Our target is an Hpt domain-containing protein from Thiomicrospira, possibly just one domain of it. The site we care about lies almost entirely on helices.

Here is the target: MSQILDYDNLNMLKDVIGDDLKAILKSFNEITPQLIGQLAQAINQQNAPEVRHHAHTLKGSAANVGAIELPALCYELENMGQAGELKGAEAIFSQIQTSYANLASAVNDYINTEL

And here is the starting binder, a nanobody: QVQLQESGGGLVQPGGSLRLSCAASGRTFSISAMSWFRQAPGKEREFVAVAAGGGIQIFYADSVQGRFTVSRDDAKNTVYLQMNSLKPEDTAVYYCAITVRRSSGRYETYWGQGTQVTVSA

Backbone model:
């Protein structure tokens, strides 16, 4: 498995920003299902500009909390949306769903054990 | 190994703006975060803003969210803090901090000397 979450990065952020990290991570897990739903809808509609837009948003949100695998998958979809070529987008999206499920669990575990 | 030079502090009226700068020199090739802290008289040093992860991870203390903007110029190893809509409670010594990752994988934080910001009528 690719590394899901950069724990060294999160530990550094905990030392810098303190208690605010917990709220940031909780908000990420609360909001991200909506972002994934928007991306799914764009793919189902074959709307390449919307795929690009929502993939870009999810990429940035995931990178912001130290995710490793998920931003890379989002980048692939962003590029497909930019190119207007969505062949294979559902396969990448399936990997995004699995990556987020693993990431959400890792984020919750980090909150409960380190924060 | 890392030397920090802050500038841009001063006296400003409520509602005004200041821009702080902090230039890093020395062993700067492994900078993981560039951040701002502040310390008001009689209080502990508190977090203000951070730019980490090559500038992707940007966070602010709640008290400055929406008024302060942190940015970094990696070519100059410089971090900036744009402070708008300043309030008397923003009065403090502002410290630049740079966190580097050593080859051992450990993080070390270096601190500047501080620059005074005073918000007063």
């Amino acid at each position: 498995m690719s590394q899901i979450l950069d724990y060294d990065n999160l530990n550094m952020l905990k030392d810098v920003i303190g208690d605010d990290l917990k709220a940031i991570l909780k908000s990420f897990n609360e909001i991200t299902p909506q972002l994934i739903g928007q991306l799914a809808q764009a793919i189902n509609q074959q709307n390449a500009p919307e795929v690009r837009h929502h993939a870009h948003t999810l990429k940035g949100s995931a990178a912001n909390v130290g995710a490793i695998e998920l931003p890379a998958l989002c980048y692939e979809l962003e590029n497909m949306g930019q190119a207007g070529e969505l062949k294979g987008a559902e396969a990448i999206f399936s990997q995004i769903q699995t990556s987020y499920a693993n990431l959400a669990s890792a984020v919750n575990d980090y909150i409960n054990t380190e924060l | 190994q890392v030397q920090l030079q802050e500038s841009g502090g001063g006296l400003v009226q409520p509602g005004g703006s200041l821009r702080l700068s902090c230039a890093a020199s020395g062993r700067t090739f492994s900078i993981s975060a560039m951040s701002w802290f502040r310390q008001a008289p009689g209080k502990e040093r508190e977090f203000v803003a951070v730019a980490a992860g090559g500038g992707i991870q940007i966070f602010y203390a709640d008290s400055v969210q929406g008024r302060f903007t942190v940015s970094r110029d990696d070519a100059k190893n410089t971090v900036y803090l744009q402070m708008n809509s300043l309030k008397p409670e923003d009065t403090a010594v502002y410290y630049c901090a740079i966190t580097v990752r050593r080859s051992s994988g450990r993080y070390e934080t270096y601190w500047g000397q501080g620059t005074q910001v005073t918000v007063s009528a």

Numbering runs sequentially along each chain, without an antibody scheme. The target offers hydrophobic M12, L13, V16, I17 and I24, alongside polar N9 and N64 and acidic D8 and D20. Every structure and binding outcome I describe is computed, not measured.

We begin with R101->M, in the binder's CDR3. With this mutation in place, the target is predicted to be engaged far worse than by the starting design, our running best. Arginine forms a salt bridge with target D8. Methionine has no charge to offer, and the variant finds no reliable pose.

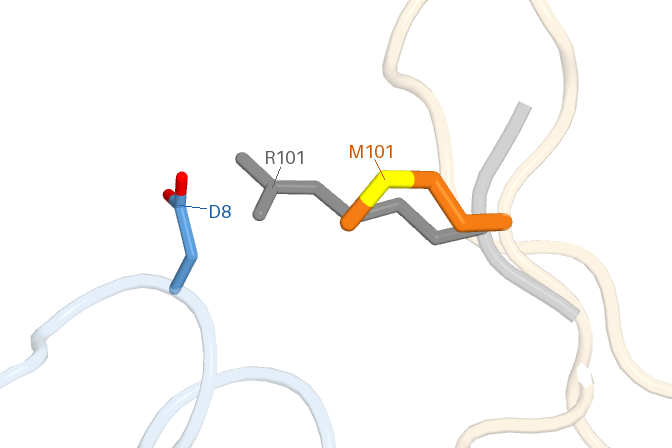
R101->M beside target D8, with the old side chain gray, the new one orange and target residues blue. These views use one predicted model apiece and draw its polar contacts as dashes; some don't hold up in repeat predictions, and the text doesn't count them.

Following R101->Y, predicted affinity falls below that of the running best. Again the pose is uncertain. Tyrosine can donate a hydrogen bond, but that seems a poor substitute for a positive charge facing target D8.

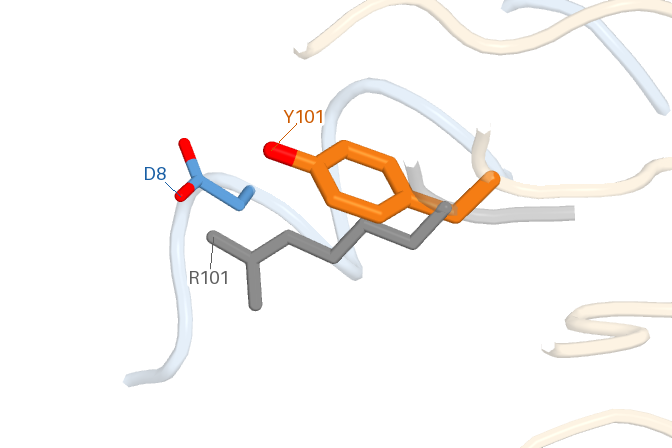
R101->Y beside target D8.

The third trial pairs I56->V with Q57->M in CDR2, and the direction of predicted binding is upward. Valine still rests against target A63, though the backbone hydrogen bond to N64 goes. Methionine trades glutamine's hydrogen bonds with target N9 and N64 for packing against N9 and G66. Among other shifts, binder V50 moves from target V16 to L13, where binder A52 joins it. Better packing may outweigh the lost bonds, but this trial cannot separate the mutations. We carry both forward.

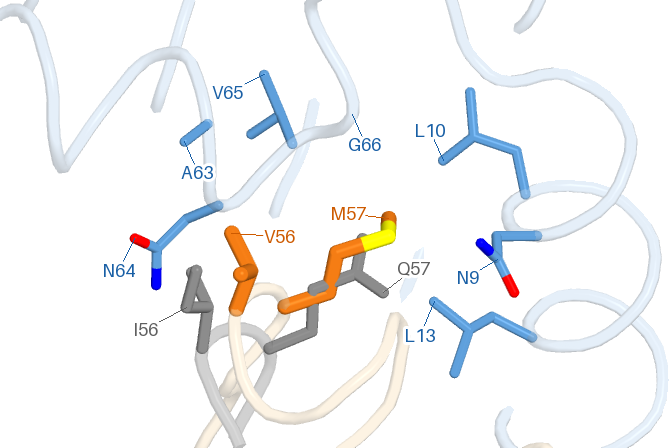
I56->V and Q57->M near target N9, A63, N64 and G66.

If I had to sum up the prediction for R101->F with Y107->F in a word, it'd be worse. In the running best, both CDR3 residues hold target D8, one by a salt bridge and the other by a hydrogen bond. The phenylalanines do neither, although binder F107 still lies against target M12. Leaving that aspartate without these partners is the likely cost.

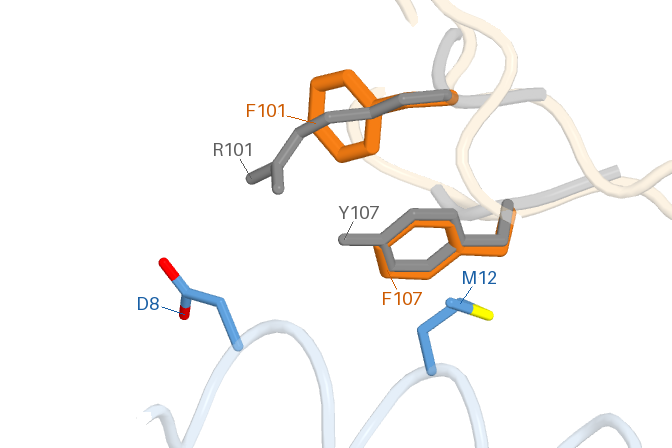
R101->F and Y107->F with target D8 and M12.

With A52->M and F59->H in CDR2, modeled engagement is far worse than for the running best. Binder A52 sits against target L13, while F59 covers target L13, I24, N64 and V65. Methionine might crowd the first spot, and histidine might be too polar for the second. With two changes and no dependable pose, I can't say which matters.

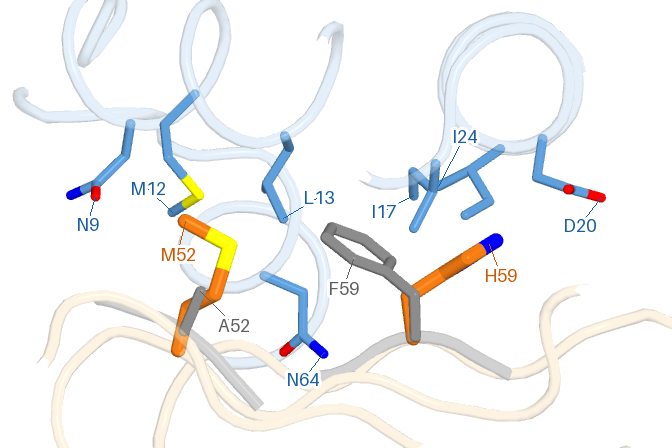
A52->M and F59->H laid onto the earlier pose, near target L13, I24 and N64.

Following R101->K, predicted affinity increases, and this becomes the running best. Lysine keeps the salt bridge to target D8. Elsewhere, binder F47 and V50 regain target V16, and the backbone of binder G53 hydrogen-bonds to target N9, while a few other contacts lapse. Perhaps the shorter side chain preserves the charge pair and lets its neighbors settle differently.

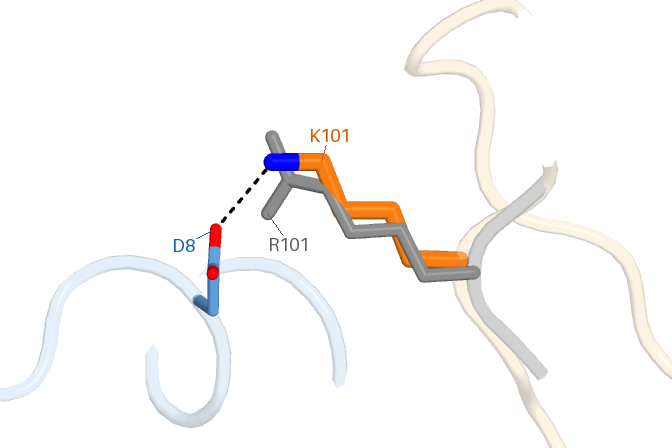
R101->K beside target D8, with the old binder laid onto the new pose.

For K101->N, the direction of predicted binding is steeply downward. Asparagine is short and neutral, and where lysine pairs with target D8, it makes no lasting contact. The contacts just gained with target V16 and N9 disappear too. That suggests a need for both charge and reach.

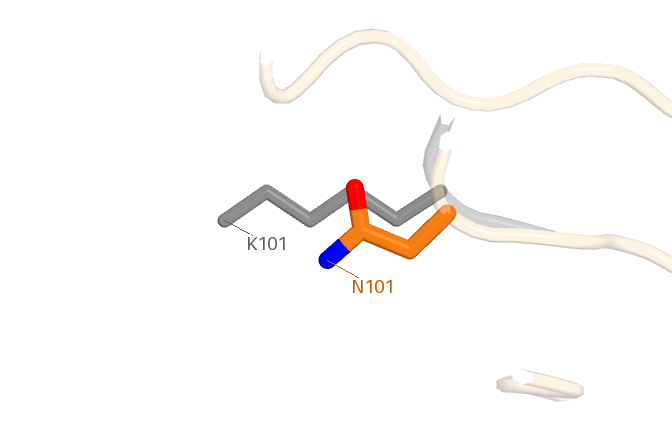
K101->N, with the old binder laid onto the new pose and no target residue near enough to draw.

My word for the prediction on F59->L is better. Leucine keeps this CDR2 position against target I24 and N64 but lets go of L13. Binder F47 moves from target V16 to D20, binder V50 also leaves V16, and binder G53 loses its hydrogen bond. A smaller hydrophobic side chain may fit more comfortably, though the contacts don't really explain the gain. L59 joins V56, M57 and K101 in the running best.

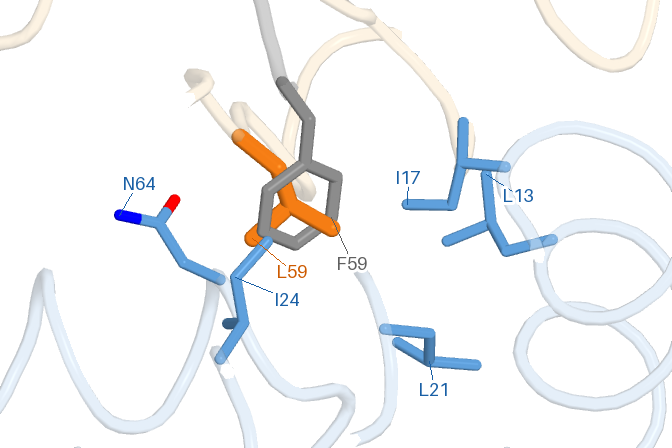
F59->L among target L13, I17, L21, I24 and N64.

With K101->I in place, the target is predicted to be engaged far worse. By now lysine only grazes target D8, yet isoleucine finds no stable partner and the binder shifts its pose. The charge may help orient the nanobody even without a firm salt bridge.

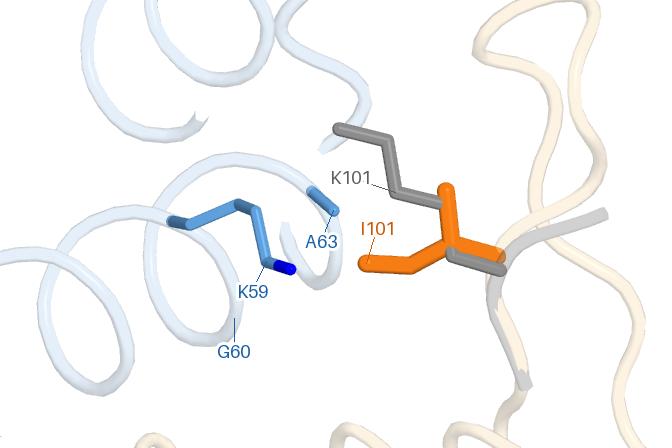
K101->I with target K59, G60 and A63, the old binder laid onto the new pose.

After M57->K, computed affinity drops sharply from the running best. Methionine nestles against target N9, N64 and G66, whereas the lysine variant cannot be placed with confidence. The side chains are similar in length, so I suspect the cost of burying a charge.

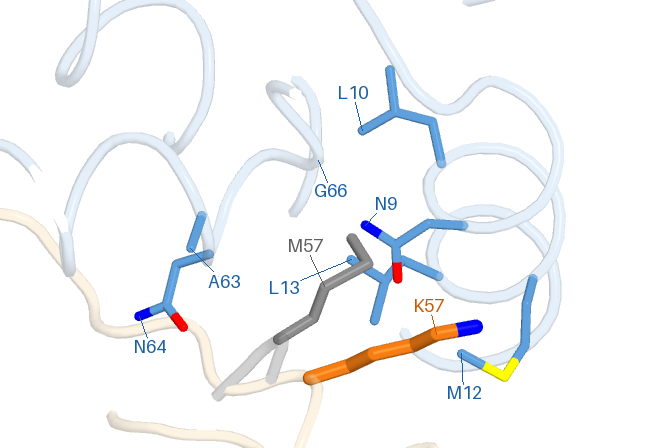
M57->K near target N9, N64 and G66.

Next come G53->Y in CDR2 and Y107->L in CDR3, and predicted binding heads far downward. Binder position 53 only brushes target N9, before and after. Leucine keeps tyrosine's contact with target M12 and adds D15. The contacts leave this loss unexplained; glycine's flexibility or the aromatic ring at 107 could each matter.

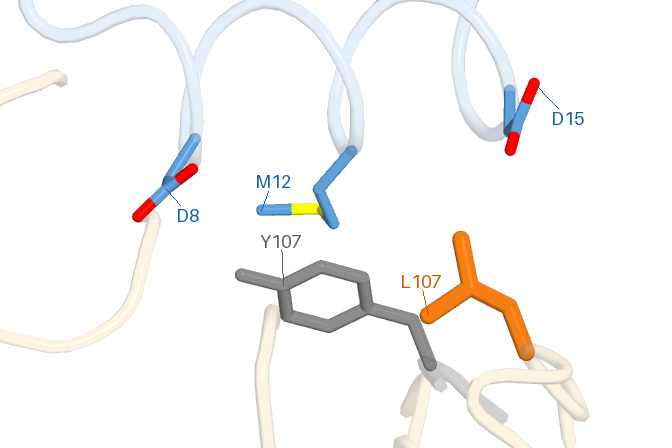
Y107->L with target D8, M12 and D15.

To sum up the prediction for M57->Q: far worse. Restoring glutamine restores hydrogen bonds to target N9 and the N64 backbone. But the contact with target G66 goes, and target L13 now meets binder Q57 and L59 instead of V50 and A52. Here position 57 changes alone, and methionine's packing appears to be worth more than those hydrogen bonds, which must compete with water.

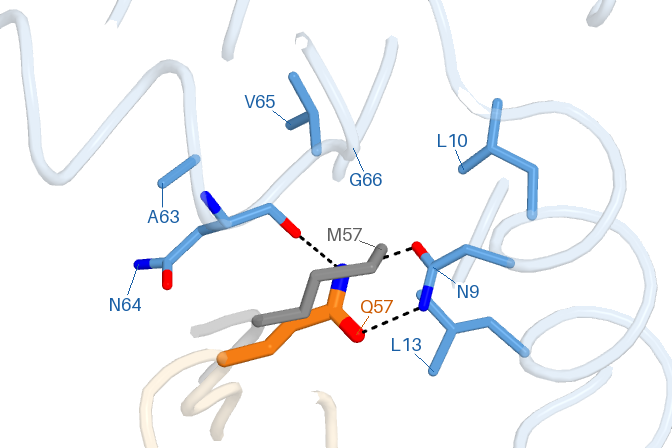
M57->Q near target N9, L13, N64 and G66.

With I58->L in CDR2 and T99->W in CDR3, modeled engagement is much poorer than for the running best. Leucine retains the backbone hydrogen bond to target N64, and tryptophan touches target M12 and V16 just as threonine does. Target L13 swaps binder A52 for L59. Tryptophan's bulk may disturb the fit, but the contacts say little, and neither mutation is tested alone.

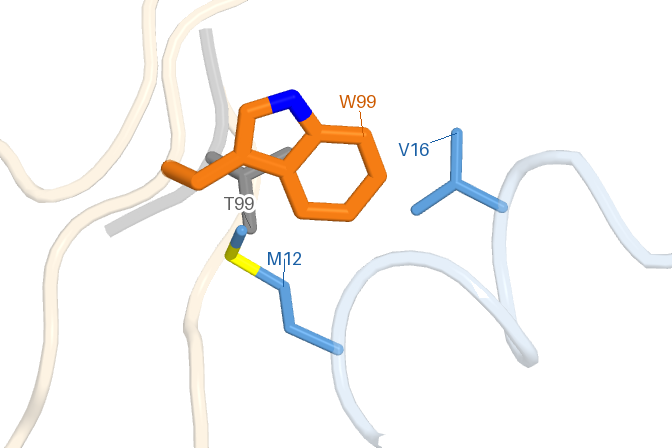
T99->W against target M12 and V16.

Following A33->R in CDR1, expected affinity decreases greatly. Alanine sits against target M12, and with arginine no convincing pose emerges. A long, charged side chain probably suits neither the space nor that hydrophobic neighbor.

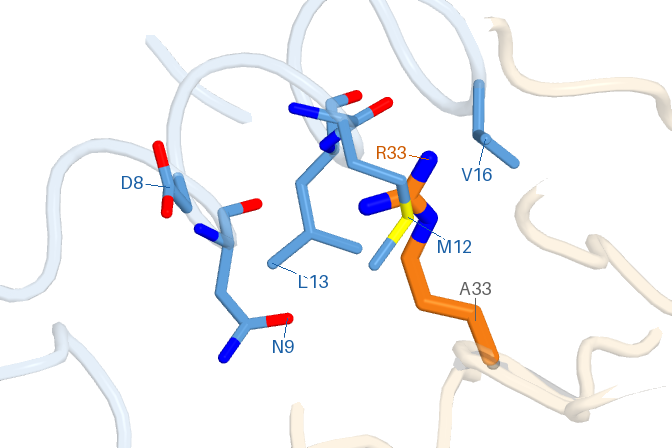
A33->R laid onto the earlier pose, near target D8, M12 and V16.

For Y107->W, predicted binding moves in neither direction to speak of. Tryptophan keeps the contact with target M12 and also reaches N11. There seems to be room for a larger ring but no reward for it, so the running best keeps tyrosine.

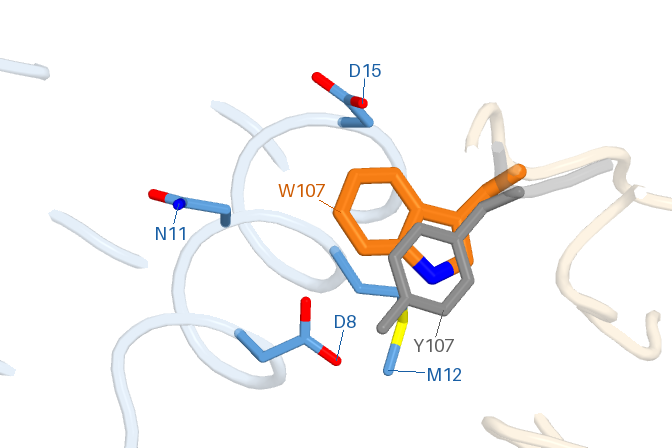
Y107->W with target D8, N11, M12 and D15.

Put briefly, the prediction for M57->K with T99->Y is far worse. Lysine touches target N9 and M12, abandoning methionine's contacts with N64 and G66, while tyrosine keeps target V16 but loses M12. The pose shifts, taking binder A33, F37 and V50 off their partners. We have seen this lysine do great harm alone, so I can't assign tyrosine a share.

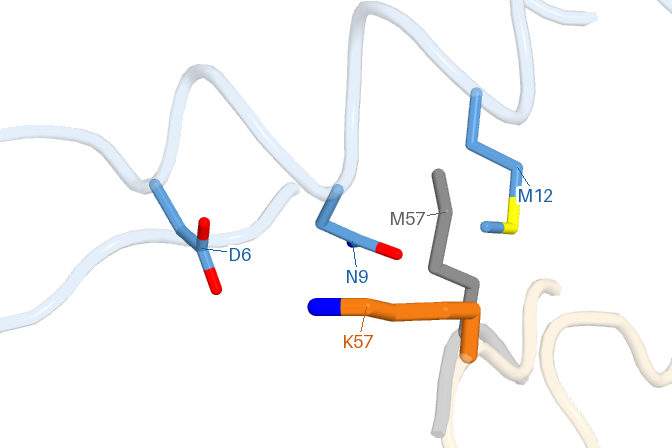
M57->K with target D6, N9 and M12, the old binder laid onto the new pose.

The best design overall therefore carries I56->V, Q57->M, F59->L and R101->K. It is predicted to bind far better than the start, and its interface is modeled with confidence.

Here is its sequence: QVQLQESGGGLVQPGGSLRLSCAASGRTFSISAMSWFRQAPGKEREFVAVAAGGGVMILYADSVQGRFTVSRDDAKNTVYLQMNSLKPEDTAVYYCAITVKRSSGRYETYWGQGTQVTVSA

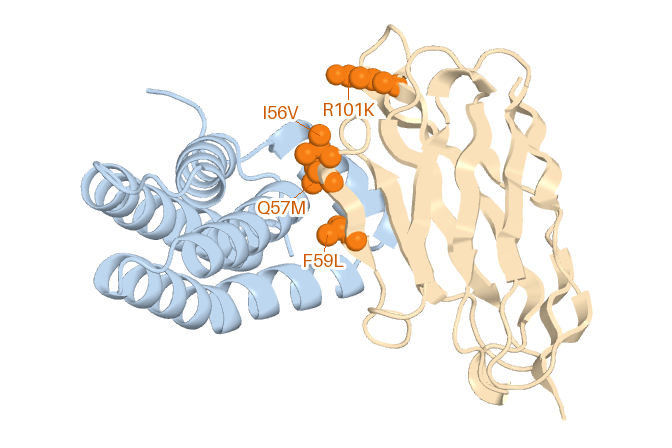
The whole final complex, with the target pale blue, the binder pale orange and side chains that differ from the start as orange spheres.

So what does this target want? The predictions favor close, largely hydrophobic packing on its helices. Binder S32, A33, T99 and Y107 surround target M12, binder V50 and A52 meet target L13, and binder T99 also touches target V16. The framework helps, with binder F37 on target V16 and binder F47 on target I17 and D20.

In the binder's CDR2, they favor methionine at 57 over glutamine or lysine, and leucine at 59 over phenylalanine, with the backbone between them hydrogen-bonded to target N64. In CDR3, they favor a positive charge at 101, preferably lysine, even though its contact with target D8 ends up faint. At 107, tyrosine and tryptophan serve about equally.

They argue against a neutral residue at binder position 101, lysine at 57 and arginine at 33. Be wary of extra bulk at 52, 53 and 99 as well, remembering that this warning comes only from paired mutations.